# Nanobody mutations against a Clostridia DUF4351 domain-containing protein

Target, a DUF4351 domain-containing protein from Clostridia (possibly a single domain of it): MVEYDGDKRYEAIKYKIENDIPLDNKDIMDLIFLPLMKNKWGEDEAARKVLELAEEIKDEEMQSIVIASVLGLADKYVRKEYIDRLKEVVRMTRIGAALIEEGRIEGRIEGRIRKAQESILDAIKAKFETIPDDLKDKIASINDEKKLDSLLVAVIKSDSLDEVYKKI

Starting nanobody (VHH), numbered sequentially along the chain: QVQLQESGGGLVQAGGSLRLSCAASGSTVSRYIMGWYRQAPGKLRELVAAIGRGGSTNYADSVKGRFTISRDNAKNTVYLQMNSLKAEDTAVYYCNALRISADDFENYWGQGTQVTVSS

Backbone model:
Amino acid sequence: MVEYDGDKRYEAIKYKIENDIPLDNKDIMDLIFLPLMKNKWGEDEAARKVLELAEEIKDEEMQSIVIASVLGLADKYVRKEYIDRLKEVVRMTRIGAALIEEGRIEGRIEGRIRKAQESILDAIKAKFETIPDDLKDKIASINDEKKLDSLLVAVIKSDSLDEVYKKI
Amino acid sequence: QVQLQESGGGLVQAGGSLRLSCAASGSTVSRYIMGWYRQAPGKLRELVAAIGRGGSTNYADSVKGRFTISRDNAKNTVYLQMNSLKAEDTAVYYCNALRISADDFENYWGQGTQVTVSS
């Protein structure tokens, strides 16, 4: 059976990954375009094979960089429907799921901080009937949940805006 | 929507140095895997250097030891310090930002900056 260029490049890259040899630019470019190269699997199965191979990279940061490089370049060179399918496969991988969870945790933390800031501003308005713009800006710059929690308590206990300013 | 703007390219003699900058707006670079790529005429775009969200770096073999990628979160900017430049480094250099999140796949490219190395 004639060995296609895509088949040869897959095996060469697989050898490097299994032996902890760093991938070079050619390896990364071949990973991104392997489904479009002549190969024994066809486009869809070759895409899965490439992502399975990238999952074999032991170093998480290296793996993330390789997957990012594959996806970044695919956006420039392949059809939209293939890109969307490749993104879906990545989302279903171990590393894709880990990246999605990390982003979700970051968003949850940011949401909690924003809600805590809004609660403080609501408390100030309810108690003192005004929110100076500089105070609004100062509160918006606090990103420590513990400090925001104590500041809410401090607002409830304060008799004046001057006392609130002192607690910031 | 993240926007990326490269700068710092130009004409330089072999053996010289350049520092490329990629200024980001619309989000913070610390959330993204950032990379520098290059493309010579008639060739495919290739990875030069990447920096992960945790700060780990990776370099193409052809530039290892000569180029350094770095990130300045305060300026929201990624840099590529290029030393000991060679004619084969001549290319348009592109900045890339990539992030996978629960509801989105974010992939942004800059417009590119030309680097020309004369012998």
């Amino acid at each position: 059976m004639v060995e296609y260029d895509g088949d040869k490049r897959y095996e060469a890259i697989k050898y490097k990954i299994e032996n902890d040899i760093p991938l070079d630019n050619k390896d990364i470019m071949d990973l991104i375009f392997l489904p479009l190269m002549k190969n024994k699997w066809g486009e869809d199965e070759a895409a899965r094979k490439v992502l399975e191979l990238a999952e074999e990279i032991k170093d998480e940061e290296m793996q993330s960089i390789v997957i990012a490089s594959v996806l970044g370049l695919a956006d420039k060179y392949v059809r939209k429907e293939y890109i969307d399918r490749l993104k879906e496969v990545v989302r279903m991988t171990r590393i894709g799921a880990a990246l999605i969870e990390e982003g979700r945790i970051e968003g949850r933390i940011e949401g909690r901080i924003r809600k805590a800031q809004e609660s403080i501003l609501d408390a100030i308005k309810a108690k003192f009937e005004t929110i100076p713009d500089d105070l609004k800006d100062k509160i918006a710059s606090i990103n420590d949940e513990k400090k925001l929690d104590s500041l809410l308590v401090a607002v409830i206990k304060s008799d004046s805006l001057d006392e609130v300013y002192k607690k910031i | 929507q993240v926007q990326l703007q490269e700068s710092g390219g130009g004409l330089v003699q072999a053996g010289g140095s350049l520092r490329l900058s990629c200024a980001a707006s619309g989000s913070t670079v610390s959330r993204y895997i950032m990379g520098w790529y290059r493309q010579a005429p008639g060739k495919l775009r290739e990875l030069v250097a990447a920096i992960g969200r945790g700060g780990s770096t990776n370099y193409a073999d052809s530039v290892k030891g000569r180029f350094t990628i770095s990130r300045d979160n305060a300026k929201n900017t990624v840099y590529l310090q290029m030393n000991s430049l060679k004619a084969e480094d001549t290319a348009v250099y592109y900045c890339n930002a990539l992030r996978i999140s629960a509801d989105d796949f974010e992939n942004y490219w800059g417009q590119g900056t030309q680097v020309t190395v004369s012998s």

Nothing here has been tested experimentally: all structures and binding effects are computed predictions.

## I33R+R53H+G55S

This mutant is predicted to have far weaker affinity than the starting design, which is the initial reference, and yields no reliable complex. In the reference, binder I33 (CDR1) rests on target S64 and A68, R53 (CDR2) forms a salt bridge with target E102, and G55 grazes target E61. Burying a charge or losing the bridge could each be costly, but the effects cannot be separated.

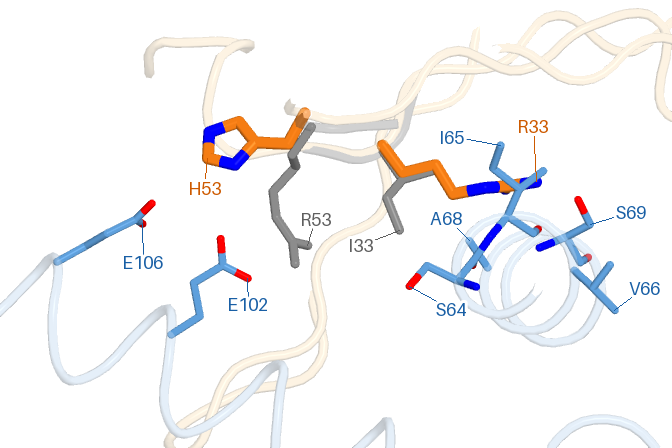
R53H and I33R overlaid on the reference pose near target S64, A68 and E102, with old side chains gray, new ones orange and target residues blue. Throughout, dashed lines are the polar contacts of just the one model drawn; the text goes by what most predictions agree on, which may be fewer bonds.

## F105E

With F105E, the nanobody is predicted to bind much more loosely, and its placement becomes uncertain. Binder F105 (CDR3) lies against target L71, K87 and R91. Although two of these are basic, glutamate does not substitute, suggesting that the ring uses their hydrocarbon stems as a nonpolar surface.

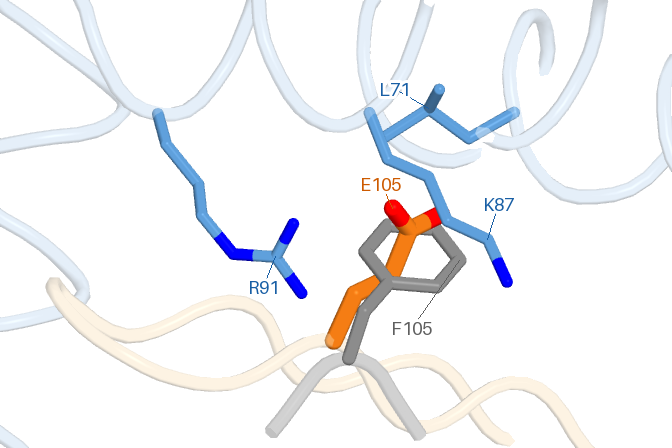
F105E overlaid on the reference pose beside target L71, K87 and R91.

## N58D+S101V+F105I

These mutations seem to hurt modelled binding badly, leaving no dependable pose. Binder N58 (CDR2) contacts target M62 and I65, an unpromising setting for a charge, while S101 (CDR3) only brushes target I100. Isoleucine keeps position 105 hydrophobic but lacks the flat ring, so there is more than one plausible cause.

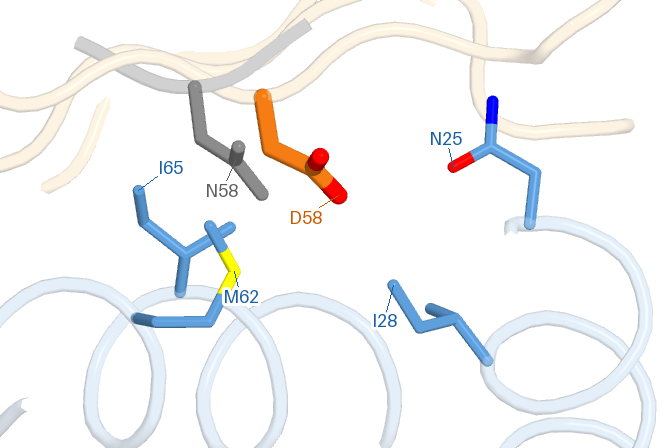
N58D with target N25, I28, M62 and I65.

## G52E+G54S+I100A

Predicted affinity falls sharply, and the docking is unresolved. G52E puts an acid in CDR2 close to target E61, and G54S alters a residue whose backbone hydrogen-bonds to that same glutamate. I100A shortens the CDR3 side chain that sits on target L99 and I100. Repulsion, backbone strain and lost packing may all contribute.

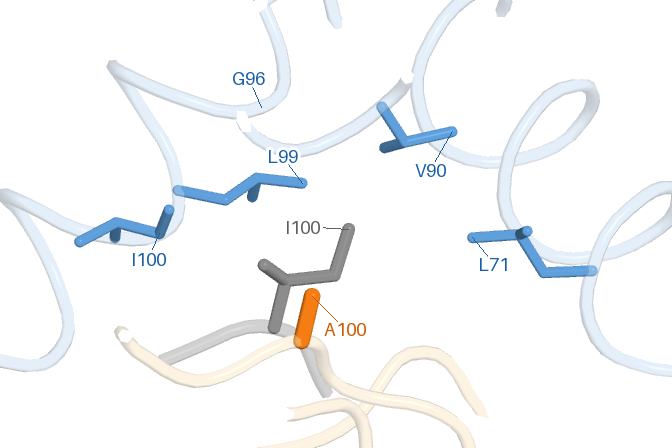
I100A overlaid on the reference pose near target L99 and I100.

## D104S

The D104S mutant is expected to bind far more loosely, with no trustworthy pose. Binder D104 (CDR3) makes only marginal contact with target R91, which does not explain so large a loss. Its charge may matter at longer range, or it may shape the loop.

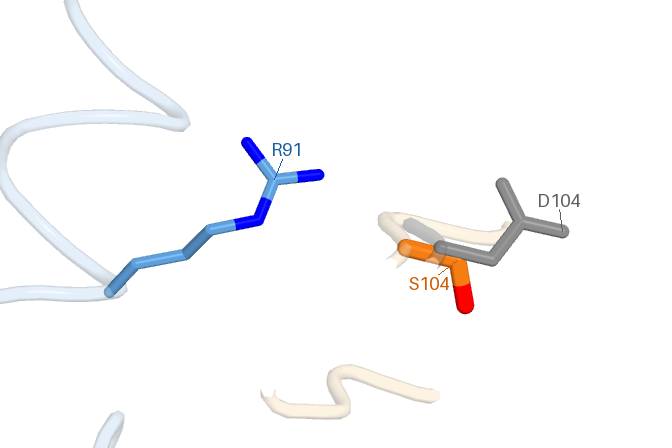
D104S overlaid on the reference pose beside target R91.

## F105S

F105S appears very damaging to predicted binding, and no convincing complex forms. Serine is too small and polar to cover target L71, K87 and R91 as the ring does. Since it is uncharged, the earlier glutamate result probably reflects more than an unwelcome charge.

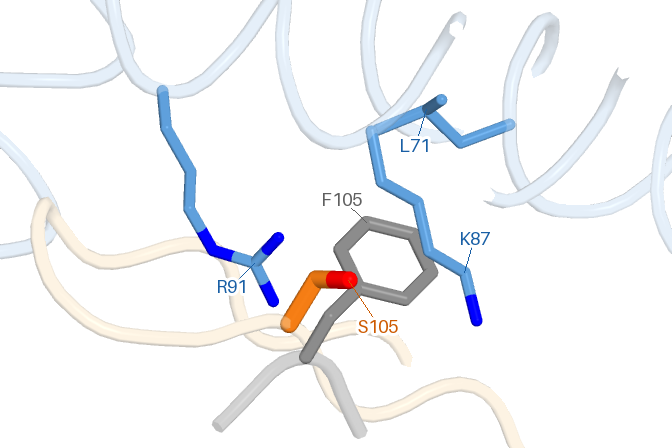
F105S overlaid on the reference pose with target L71, K87 and R91.

## R31T+I33F+G52T

This combination greatly improves predicted affinity and becomes the reference. In CDR1, T31 gives up the arginine's salt bridge to target E110 and rests against E106, while F33 keeps the contacts with target S64 and A68 and extends to L99. In CDR2, T52 turns a glancing approach into a hydrogen bond with target E61 and packing against I65.

Nearby, binder R99 switches from target E106 to E110, and binder R53 gains a bridge to E106, so both acids remain paired. Binder S101 meets target G103, and binder N58 leaves target M62. Fuller packing and rearranged charge pairs plausibly explain the gain, which belongs to the set as a whole.

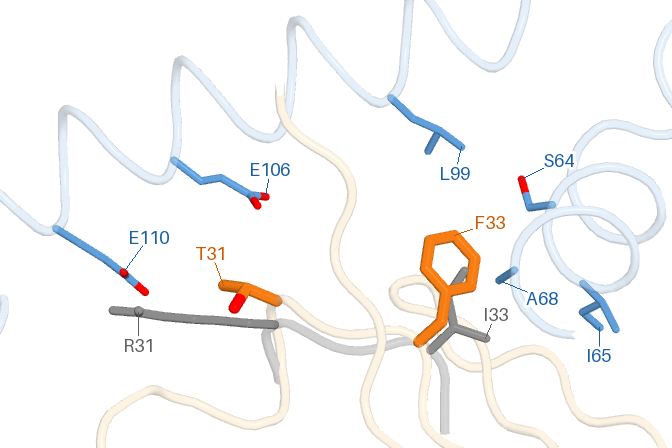
I33F and R31T with target S64, A68, L99, E106 and E110.

## T28L+L98P+I100F

This mutant is predicted to bind more loosely, despite several new contacts. L28 (CDR1) settles on target E110 and I113, F100 additionally reaches target L71 and V90, and binder D104 pairs with target K87. However, P98 (CDR3) keeps target A68 but loses L71, and binder F105 withdraws from target V90 and R91. The proline or the bulkier ring may be displacing CDR3. The reference is unchanged.

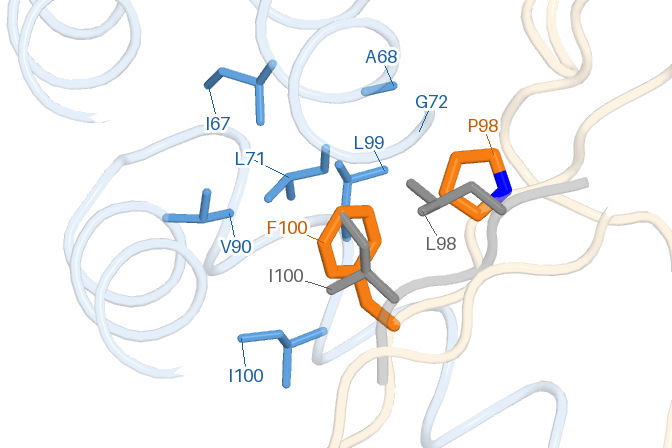
I100F and L98P with target A68, L71, V90, L99 and I100.

## R53L+L98F+I100V

In the model, these mutations hurt binding severely. L53 still touches target E102 but cannot form the arginine's salt bridges to E102 and E106. F98 and V100 keep their predecessors' partners, while binder S101 loses target G103 and binder D104 gains a bridge to target K87. The missing charge at position 53 is the most visible explanation, though it is not tested alone.

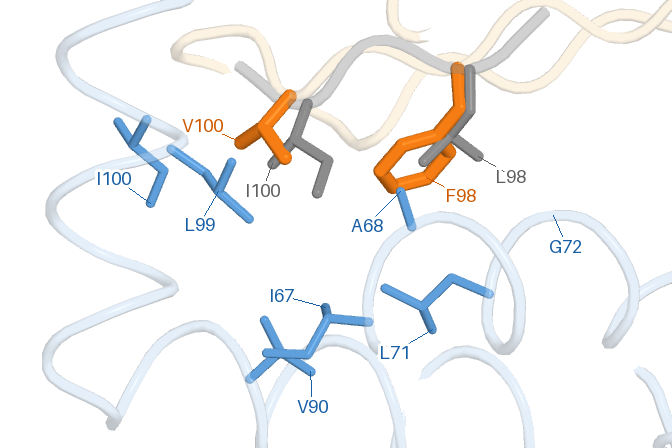
I100V and L98F with target A68, L71, L99 and I100.

## T28R+F33L+F105Q

Computed affinity drops steeply, and the nanobody has no well-defined position. Binder T28 is peripheral, just reaching target E110. The other mutations remove aromatic rings, one from target S64, A68 and L99, the other from target L71, K87, V90 and R91. Any attraction between R28 and E110 is apparently too little to compensate.

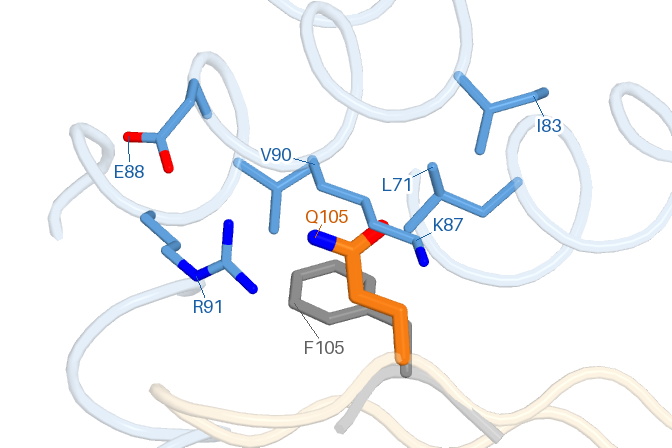
F105Q overlaid on the reference pose near target L71, K87, V90 and R91.

## F33W+R53N+N96Q

Much looser binding is predicted, without a credible pose. Tryptophan may be too large for the space binder F33 fills over target A68, and N53 lacks the charge to pair with target E102 and E106. Binder N96 (CDR3) has only slight contact with target G72. No single cause can be assigned.

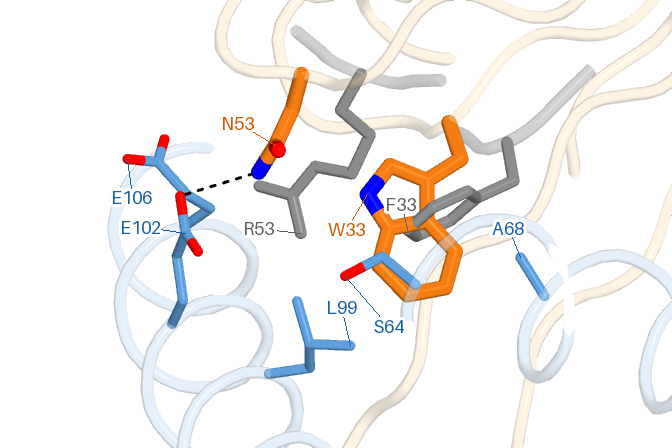
F33W and R53N with target S64, A68, L99, E102 and E106.

## L98G

L98G seems to hurt predicted binding heavily, and the pose becomes unreliable. Binder L98 covers target A68 and L71. Glycine removes that hydrophobic cover and makes the backbone more flexible, so it may both leave a gap and loosen CDR3.

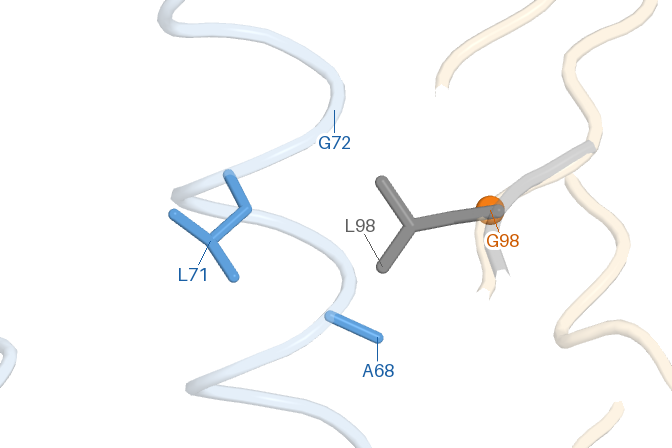
L98G overlaid on the reference pose beside target A68, L71 and G72.

## F33L+S56G+F105Y

These mutations strongly weaken predicted affinity, leaving the complex ill-defined. F33L removes the ring over target A68, and S56G (CDR2) removes a side chain that hydrogen-bonds to target E61. F105Y adds a hydroxyl near target L71 and V90. With the other mutations present, tyrosine's own effect remains unknown.

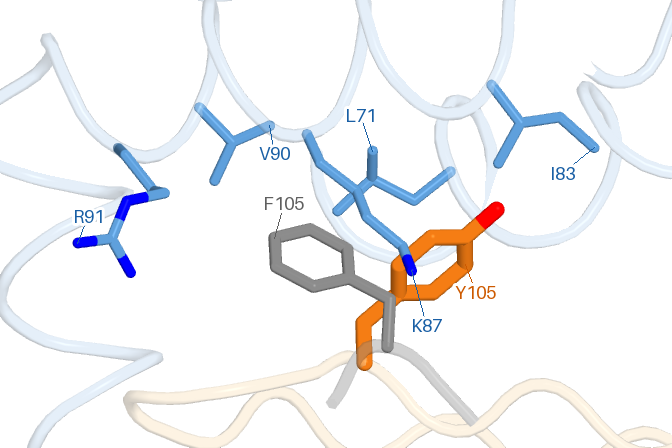
F105Y with target L71, K87, V90 and R91.

## N58L

The N58L mutant is predicted to bind more tightly and becomes the reference. Binder N58 touches only target I65, whereas leucine also reaches I28 and M29. Because the mutation is made alone, the gain is its own, probably from matching a nonpolar side chain to a hydrophobic patch.

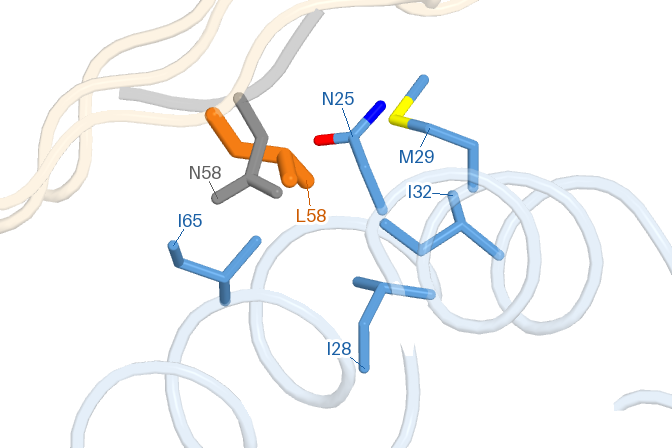
N58L with target I28, M29 and I65.

## G55P

G55P seems not to matter for modelled binding and is not carried forward. Neither glycine nor proline at this CDR2 position makes lasting contact with the target, and the loop apparently tolerates the stiffer backbone.

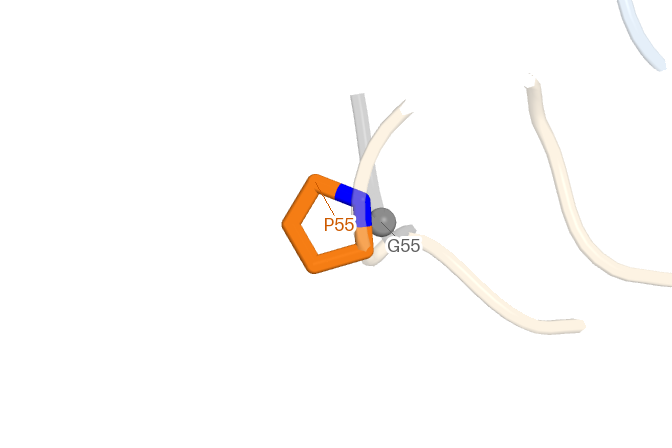
G55P, with no target residue near enough to be drawn.

## F33R+I100T+F105R

Affinity is predicted to weaken drastically, and no pose is convincing. In the reference, binder F33 covers target A68, binder I100 contacts target L71, L99 and I100, and binder F105 contacts target L71, K87 and V90. All become polar or charged, probably a poor match for this largely nonpolar surface, and R105 may also be repelled by target K87.

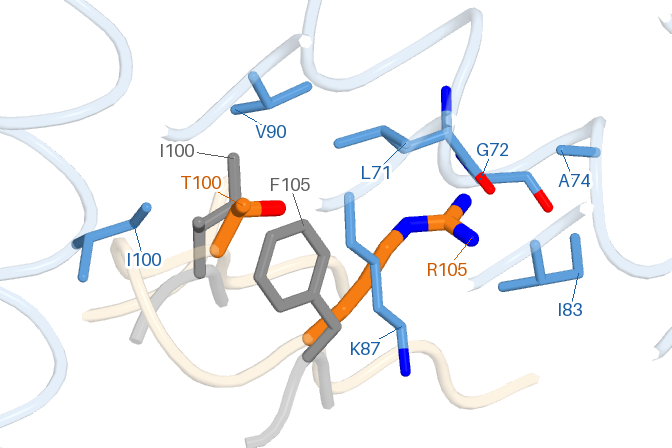
F105R and I100T overlaid on the reference pose near target L71, K87, V90 and I100.

## T28N+I100H+S101W

This mutant is expected to bind far more loosely. N28 stays peripheral, and H100 hydrogen-bonds to the backbone of target I100 but loses target L71 and L99. W101 trades target G103 for E106, G107 and E110, hydrogen-bonding to the last, while binder T31 loses target E106. The new surface contacts may not repay the lost hydrophobic packing.

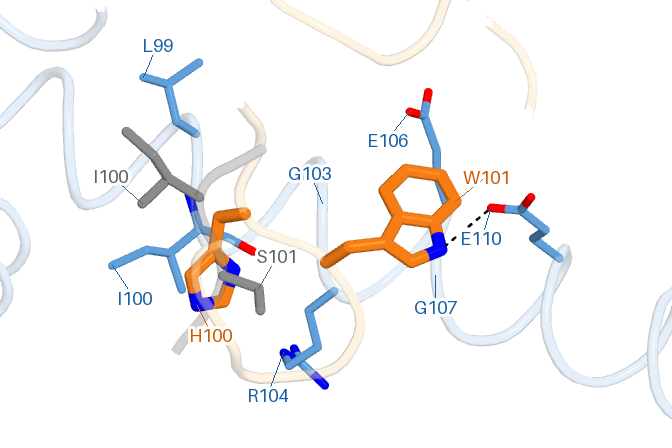
I100H and S101W with target L99, I100, G103, E106, G107 and E110.

## F33L

Alone, F33L appears to hurt predicted binding greatly. Leucine contacts target I65 instead of A68, and the effects spread: binder I100, N107 and W109 lose target L71, G72 and L73, respectively. New contacts with target D75 and Y77 do not make up for this. The ring probably helps seat the whole nanobody, and its removal may account for part of the loss in the earlier F33L combinations.

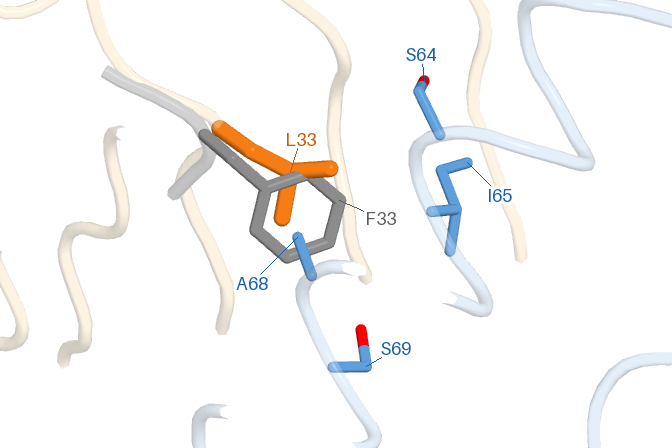
F33L with target S64, I65, A68 and S69.

## The final design and what the target favors

The best design carries R31T+I33F+G52T+N58L, has a confidently modelled interface and is predicted to bind far more tightly than the start.

Final sequence: QVQLQESGGGLVQAGGSLRLSCAASGSTVSTYFMGWYRQAPGKLRELVAAITRGGSTLYADSVKGRFTISRDNAKNTVYLQMNSLKAEDTAVYYCNALRISADDFENYWGQGTQVTVSS

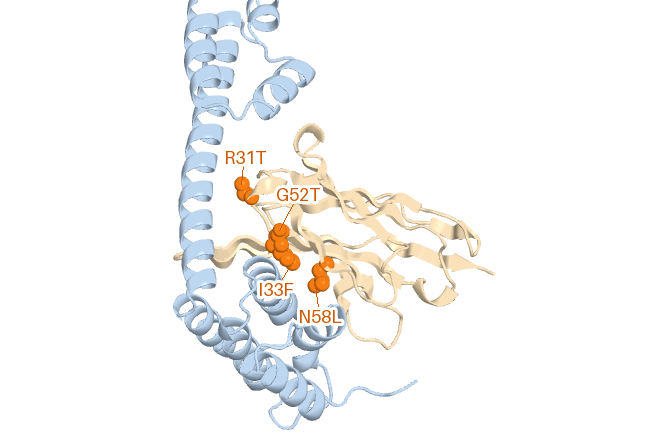
The final complex, with the target pale blue, the binder pale orange and side chains that differ from the start as orange spheres.

The predictions favor hydrophobic side chains of the right shape against the target's helices. Single mutations support phenylalanine at binder position 33 over target A68, leucine at 58 against target I28, M29 and I65, leucine at 98 on target A68 and L71, and phenylalanine at 105 against target L71, K87 and V90. Isoleucine at binder position 100 completes this surface, though it is varied only in combinations. The binder's framework residues Y37 and W109, never mutated, cover target L73.

Around this core, the favored design meets the target's acids with polar and basic residues: binder T52 hydrogen-bonds to target E61, binder R53 pairs with target E102 and E106, and binder R99 pairs with target E110. Binder T31 rests on target E106, and binder D104 is worth keeping despite its slight contact. Position 55 tolerates proline.

The predictions argue against small or polar residues in the hydrophobic core, leucine in place of the ring at 33 and, less certainly, loss of the charge at 53. They also discourage adding peripheral contacts at the expense of central packing.